The target was a PPC domain-containing protein from Clostridia, possibly a single domain of it, with this sequence: MLKEYEVKNVYMGRLPYGADLIEELTEIVKEKKIKAGKVTVIGAVKQGVISFYDQEEQEYYDEIFDEKLEIANCTGNISLKDAKPMIHAHISFGNEKGEMFGGHLSSGTIIFAGEYIIEEFAGEPFKRGLDKVTGLTLWE

The site considered here spanned several strands, the adjoining loops and the edge of a helix, and it mixed aliphatic side chains with charged groups and exposed backbone. The binder was a nanobody that began as follows: QVQLQESGGGLVQPGGSLRLSCAASGDILRFYLDGWYRQSPGKQRELVATILRSGKALHVYSVKGRFTISRENAKNAWYLQMNSLKPEDTGVYYCHARAVGEPESWGQGTQVTVSS

This is the structural model for those sequences.
């Protein structure tokens, strides 16, 4: 399924020091009433948390990295789940030695300095539902 | 600056249990996370577990299934229940808190020794 969009508003800003990355982005999206769009973030974190989906067990597990890391890339989309805005994002971190790692962005990633772009799309948003084959919450 | 005080450390045999407590001198709801760190002999201080403002608990891999962090907002306190203790868990345990726009807060540490 493909949906065509036009870009509506574009927002740029800075995340507060000490904010939870995904929670803060979610609050911005809710406040601006964005139902479809794209988010990107760069910056640095005080602590990183990623999730990985085990395709055989159909479960997420979390990894916590208690270290100062660069946000080399964080990209996600905005759609609806249970009629509420939801951000689905992945993040890539870089450490002091330039080693890279990343995964699914979940709560627990704490901003040192973060700069975001949110592109709001005009049109009918995707809606997420449980996919029985994968166990993931996918666009219907 | 909030004062943090640990308690509950001690000497325990392998397989035993301890419960650490961290008491804060102020309202802990202003912290975006609360945590426990440890410093083993000859190693750097490392994270053990953290609890987010939302109540979500995160544990490092080496303690998953054995340690549980929890929080009591009404008492301005958080805890680390440590079960199935191993000699490798020996170290000084520090409680830690982070608030927006403030310096990090650390306790003085409490010794945990796991040995027969």
């Amino acid at each position: 399924m493909l949906k065509e969009y036009e870009v509506k508003n574009v927002y740029m800003g800075r995340l507060p020091y000490g904010a939870d990355l995904i929670e803060e982005l979610t609050e911005i999206v809710k406040e601006k009433k964005i139902k479809a769009g794209k988010v990107t973030v760069i910056g640095a974190v005080k602590q990183g948390v990623i999730s990985f989906y085990d395709q055989e067990e159909q479960e997420y597990y979390d990894e916590i990295f208690d270290e100062k890391l660069e946000i080399a890339n964080c990209t996600g989309n905005i759609s609806l789940k249970d009629a509420k805005p939801m951000i689905h994002a992945h993040i890539s971190f870089g450490n002091e030695k330039g080693e890279m790692f990343g995964g699914h962005l979940s709560s627990g990633t704490i901003i040192f300095a973060g700069e975001y772009i949110i592109e709001e799309f005009a049109g009918e948003p995707f809606k997420r539902g449980l996919d029985k084959v994968t166990g993931l919450t996918l666009w219907e | 600056q909030v004062q943090l005080q640990e308690s509950g450390g001690g000497l325990v045999q392998p397989g035993g249990s301890l419960r650490l407590s961290c008491a804060a001198s102020g309202d802990i709801l202003r912290f975006y996370l609360d945590g426990w760190y440890r410093q083993s002999p000859g190693k750097q201080r490392e994270l053990v577990a953290t609890i987010l403002r939302s109540g979500k608990a995160l544990h490092v891999y080496s303690v998953k299934g054995r340690f549980t962090i929890s929080r009591e907002n009404a008492k301005n306190a958080w805890y680390l229940q440590m079960n199935s203790l191993k000699p490798e868990d020996t170290g000084v345990y520090y409680c830690h808190a982070r608030a927006v726009g403030e310096p990090e807060s650390w306790g003085q540490g409490t010794q945990v020794t796991v040995s027969s």

Residues are numbered sequentially along each chain. All structures and binding outcomes were computer predictions, not measurements.

The first trial combined Y32T in CDR1 with G101N in CDR3. The starting nanobody could not be placed reliably on the target, so neither old residue had assignable contacts. The pair was predicted to boost binding greatly, and this variant became the current lead. Binder Thr32 hydrogen-bonded to the backbone of target Gly18, while binder Asn101 bonded to the backbone of target Tyr17, partly through its own main chain. Satisfying the exposed peptide groups of this loop probably anchored the nanobody, though neither substitution could be credited alone.

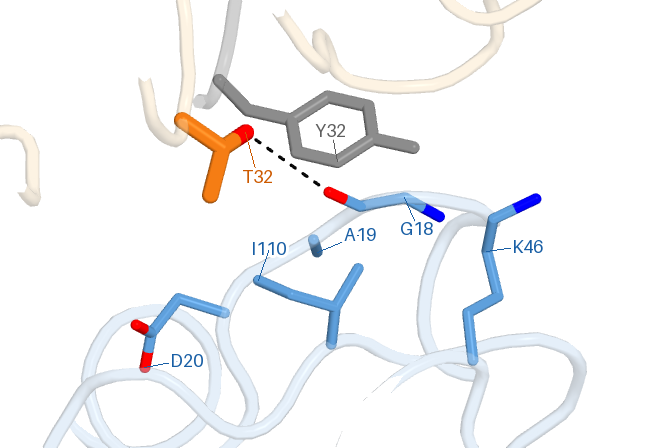
Y32T beside target Gly18, Ala19, Asp20, Lys46 and Ile110, with the old side chain gray, the new one orange and target residues blue. The close-ups each come from a single predicted structure, whose polar contacts are dashed; the text follows the consensus of the predictions, so the two can differ.

The second trial paired T32S with E104W in CDR3. Binder Thr32 had held the backbone of target Gly18, and binder Glu104 had lain against target Lys46 in a salt bridge. The variant was predicted to bind far more weakly and was dropped. It had no dependable placement. Tryptophan could not replace the negative charge, and serine lacked the methyl group of threonine, so either loss may have contributed.

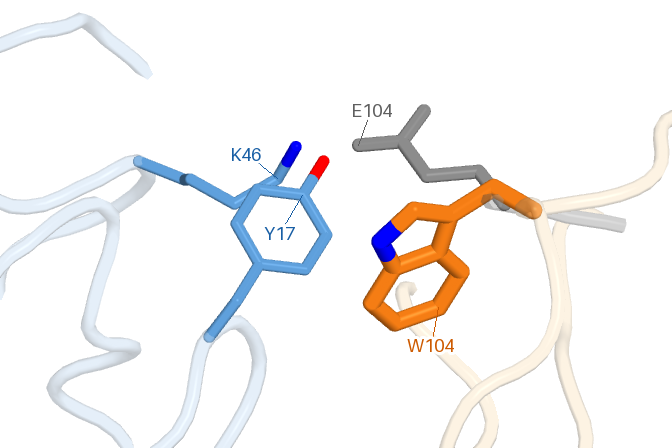
E104W near target Tyr17 and Lys46, with the variant superimposed on the earlier design's pose.

Next, A57L enlarged a CDR2 residue that had no persistent contact with the target. Predicted binding was essentially unchanged, and alanine was retained. Leucine found no lasting partner either, suggesting that this side chain lay outside the working interface.

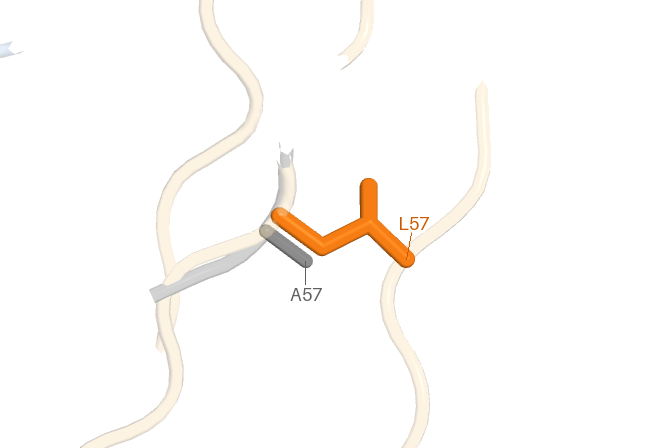
A57L, with no target residue near enough to be drawn.

The fourth trial altered CDR3 through R98H and N101M. Binder Arg98 had rested against target Ile110 and Lys46, close to the latter's like charge, while binder Asn101 had bonded to the backbone of target Tyr17. The substitutions were predicted to impair binding and were not kept. The nanobody shifted, bringing its His98 against target Ser106 and Ser107, with a hydrogen bond to the former, and its Met101 against target Met86, His88, His104, Arg128 and Thr137. Binder Leu33 parted from target Ile110. The new contacts apparently did not repay the loss of that packing and of the loop anchor.

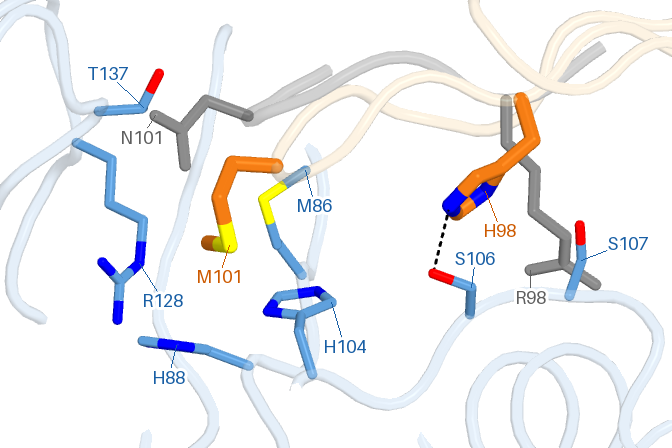
N101M and R98H among target Met86, His88, His104, Ser106, Ser107, Arg128 and Thr137, with the old binder superimposed on the new pose.

In CDR2, L52T and L58R were then made together. Binder Leu52 had covered target Ser107 and Gly108, and binder Leu58 had nestled against target Val49, Asp62 and Ile64. Predicted binding diminished sharply, so the current lead stood. No reliable complex emerged. Although arginine might have seemed a partner for the aspartate, a charge was probably ill suited to the neighboring aliphatic surface, and the shorter threonine may also have given up packing.

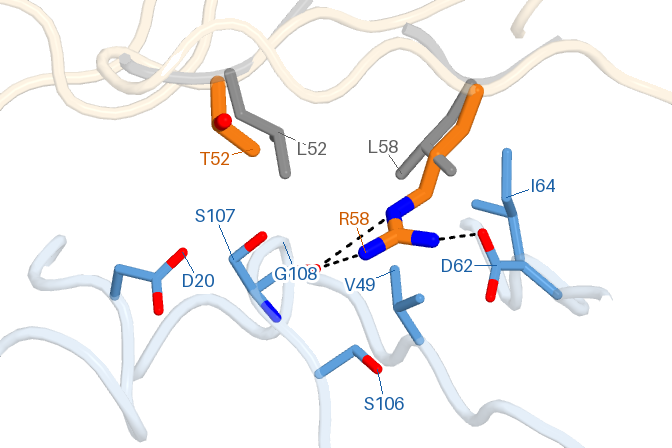
L58R and L52T with target Asp20, Val49, Asp62, Ile64, Ser106, Ser107 and Gly108.

The sixth trial joined T32L to R53T in CDR2. Binder Thr32 had bonded to the backbone of target Gly18, whereas binder Arg53 had only grazed target Glu23. This variant was predicted to bind more weakly and was set aside. Its Thr53 hydrogen-bonded to the glutamate, but its Leu32 had no stable contact. Removal of the hydroxyl at position 32 was a plausible cause, although the two effects were not separated.

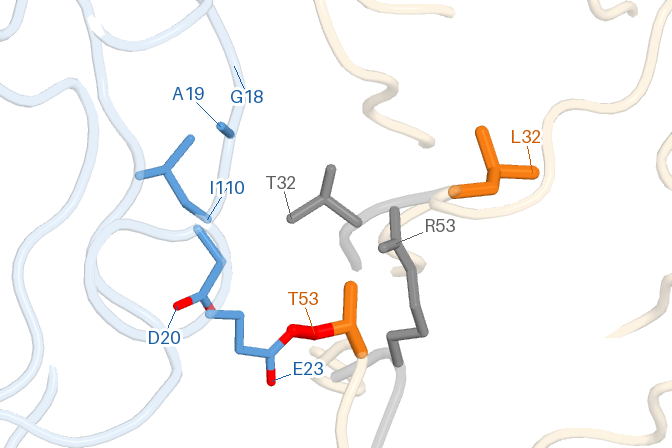
T32L and R53T with target Gly18, Ala19, Asp20, Glu23 and Ile110.

The single substitution L33T changed the CDR1 residue that had leaned on target Ile110. It was predicted to improve binding and was carried forward. Binder Thr33 still touched that isoleucine, while binder Arg98 ceased to press on target Lys46 and gained a hydrogen bond to target Gln47. The benefit may therefore have been indirect, with a smaller neighbor allowing the arginine to settle away from a like charge.

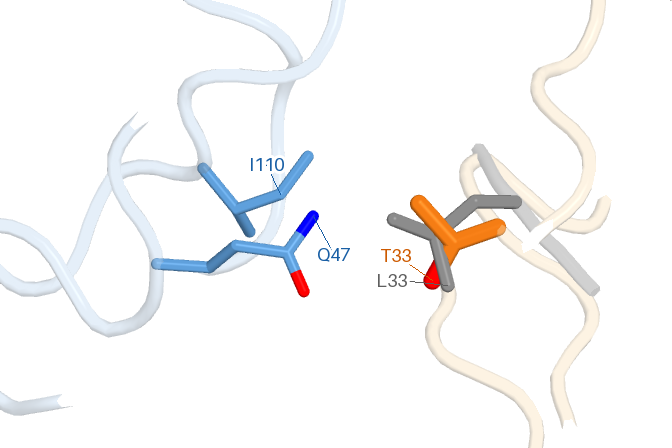
L33T beside target Gln47 and Ile110.

The eighth trial combined T33L with N101S. Binder Thr33 had contacted target Ile110, and binder Asn101 had shared a main-chain hydrogen bond with target Tyr17. The pair was predicted to diminish binding greatly and was discarded. Both contacts survived, but binder Arg98 returned to target Lys46, losing its hydrogen bond to target Gln47 and a salt bridge to target Asp66. Binder Glu104 also stopped packing against the lysine. Because the loss exceeded the earlier gain from L33T, serine probably carried a cost of its own.

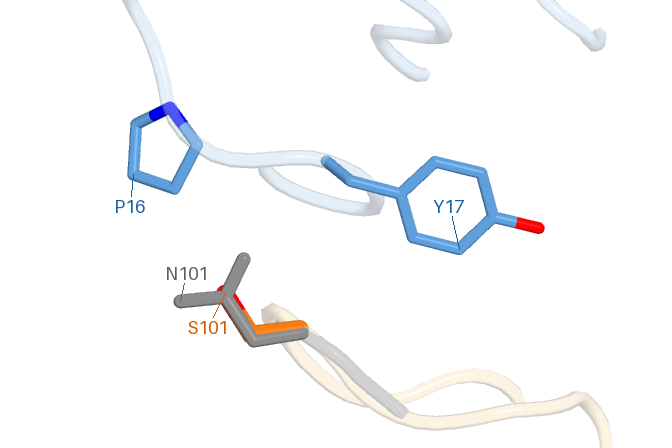
N101S beside target Pro16 and Tyr17.

L58K and R98P followed. Binder Leu58 had occupied the target patch of Val49, Asp62 and Ile64, while binder Arg98 had engaged target Gln47, Asp66 and Ile110. The variant was predicted to bind much more weakly and was not adopted. It could not be positioned with confidence. Lysine brought charge to a partly nonpolar patch, and proline removed the arginine's polar groups and may have distorted CDR3. Either could have accounted for the result.

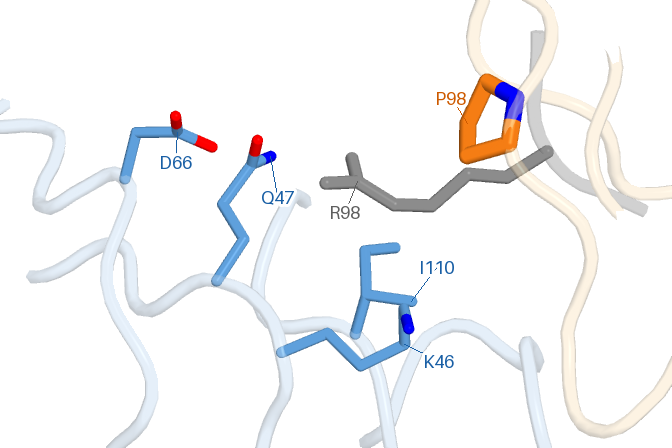
R98P near target Lys46, Gln47, Asp66 and Ile110, with the variant superimposed on the earlier design's pose.

The tenth trial introduced R53I and R98N. Binder Arg53 had brushed target Glu23, and binder Arg98 had bonded to target Gln47 and Asp66 while touching target Ile110. Predicted binding stayed about level, leaving the current lead in place. Binder Ile53 lay against target Asp20 and Glu23, and binder Asn98 hydrogen-bonded to target Lys46 and kept the isoleucine contact. The salt bridge from position 98 thus seemed replaceable, although opposing effects could have cancelled.

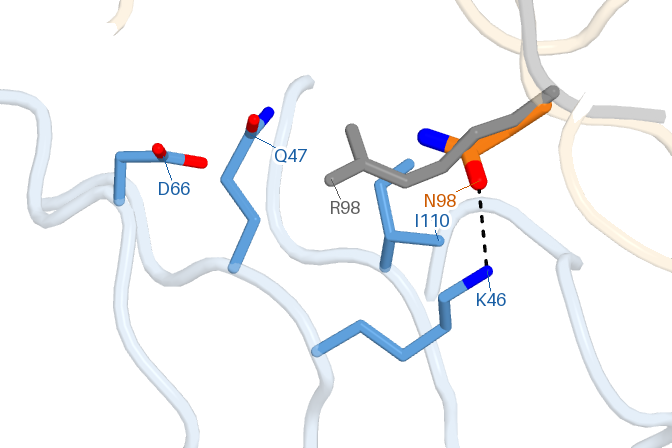
R98N among target Lys46, Gln47, Asp66 and Ile110.

L58V, made alone, shortened the binder side chain that had spanned target Val49, Asp62 and Ile64. It was predicted to impair binding severely, and leucine stayed. Valine reached only target Ile64. Nonpolar character was evidently insufficient here, and the patch appeared to require the extra reach of leucine.

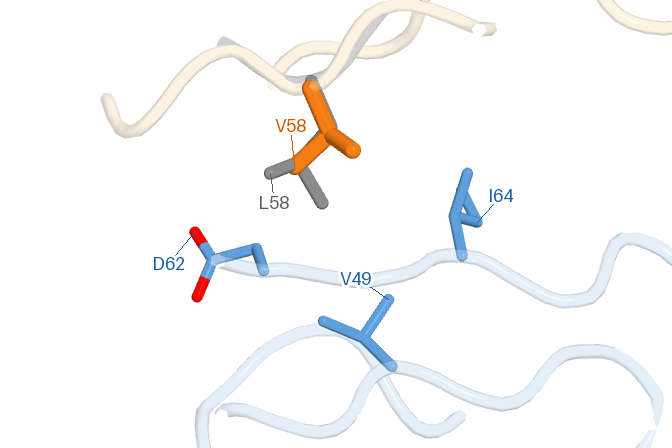
L58V facing target Val49, Asp62 and Ile64.

The twelfth trial coupled D34S in CDR1 with R98L. Binder Asp34 had lacked a regular target partner, while binder Arg98 had contacted target Gln47, Asp66 and Ile110. The variant was predicted to bind more tightly and became the current lead. Its Ser34 also had no sustained contact, but its Leu98 fitted against target Gly18 and Lys46. Binder Thr32 gained packing with target Gly18 and Asp20, and binder Lys56 gained a hydrogen bond to target Ser107. A neutral side chain beside the target lysine may have allowed a closer fit, though removal of the aspartate could also have mattered.

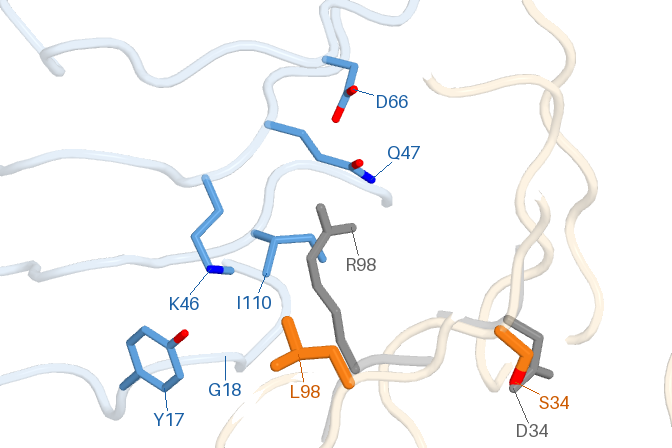
R98L and D34S with target Tyr17, Gly18, Lys46, Gln47, Asp66 and Ile110.

V100Y then replaced a CDR3 valine that had sat on target Pro16 and Ala19. The substitution was predicted to diminish binding and was not retained. Tyrosine kept those contacts, added target Gly18 and hydrogen-bonded to target Glu24, but binder Arg53 lost the salt bridge it made with target Glu23 in the current lead. The ring may have disturbed the surrounding fit by more than its new contacts were worth.

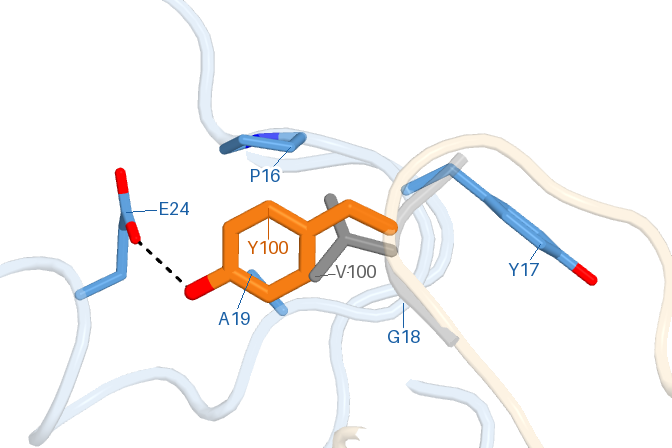
V100Y beside target Pro16, Tyr17, Gly18, Ala19 and Glu24.

L29T in CDR1 and G55D in CDR2 changed residues that had no consistent contact with the target. The variant was predicted to bind about as well as the current lead and was not taken forward. Neither new residue engaged the target, which probably explained the tolerance.

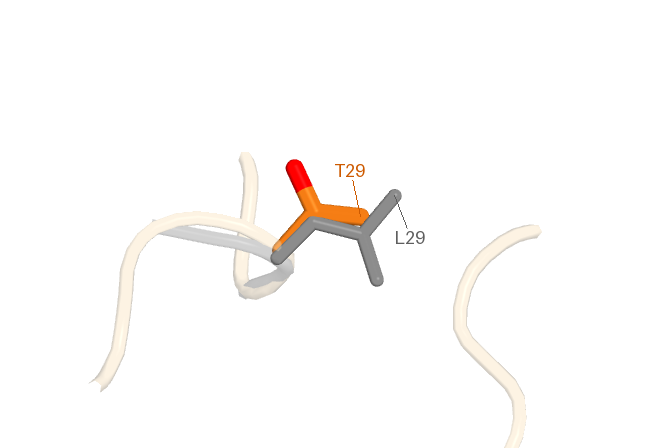
L29T, with no target residue close enough to be shown.

The fifteenth trial combined L52Y with V100W. Binder Leu52 had rested on target Ser107 and Gly108, and binder Val100 on target Pro16 and Ala19. Together the substitutions were predicted to impair binding greatly, and neither was kept. Binder Tyr52 hydrogen-bonded to target Gln47 and touched target Gly108 and Ile110, while binder Trp100 added target Glu24 to the valine's contacts. CDR2 also rearranged its bonds. Target Glu23 exchanged its salt bridge with binder Arg53 for a hydrogen bond with binder Ser54, and binder Lys56 moved a hydrogen bond from target Ser107 to Ser106. Aromatic bulk at one or both positions probably forced a poorer fit.

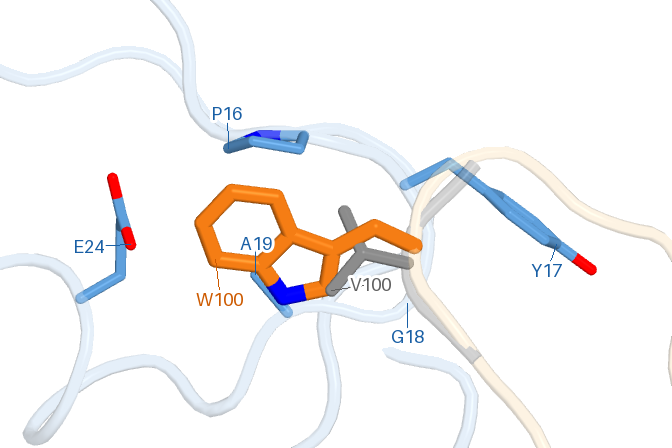
V100W beside target Pro16, Tyr17, Gly18, Ala19 and Glu24.

The best design overall came from the twelfth trial and carried Y32T, L33T, D34S, R98L and G101N. It had a confidently modelled interface and was predicted to bind far more tightly than the starting nanobody. Its sequence was: QVQLQESGGGLVQPGGSLRLSCAASGDILRFTTSGWYRQSPGKQRELVATILRSGKALHVYSVKGRFTISRENAKNAWYLQMNSLKPEDTGVYYCHALAVNEPESWGQGTQVTVSS

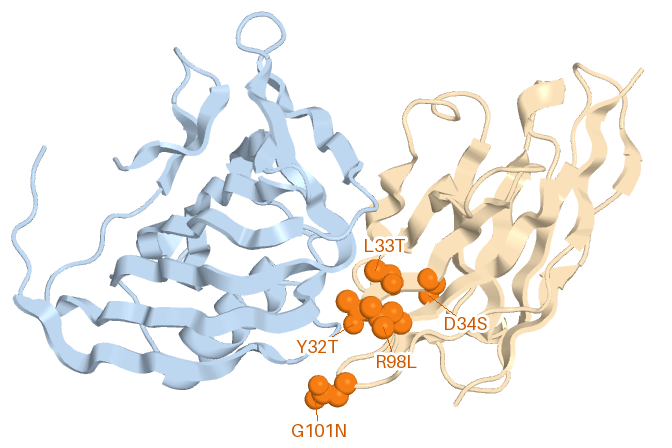
The whole final complex, with the target pale blue, the binder pale orange and side chains that differ from the start as orange spheres.

For this target, the predictions favored a binder that met the backbone of target Tyr17 and Gly18 with compact polar residues, Asn101 and Thr32. Around that anchor they favored modest side chains that packed closely: binder Leu58 across target Val49, Asp62 and Ile64, Leu52 over target Ser107 and Gly108, Val100 on target Pro16 and Ala19, Thr33 on target Ile110, and Leu98 beside target Gly18 and Lys46. Complementary charges completed the modelled interface, with binder Glu104, Arg53 and Lys56 pairing with target Lys46, Glu23 and Asp62, respectively. The binder's framework residues Tyr37, Leu47 and Lys64 added contacts along target Asp62, Ile64 and Asp66, but were never varied.

The clearest changes to avoid were shortening binder Leu58 and placing an aromatic ring at binder position 100. Paired substitutions also argued, less directly, against positive charge at 58, proline at 98, and replacement of binder Thr32, Leu52, Asn101 or Glu104. On the whole, the predictions favored side chains sized to their patch over larger ones that simply touched more of the target.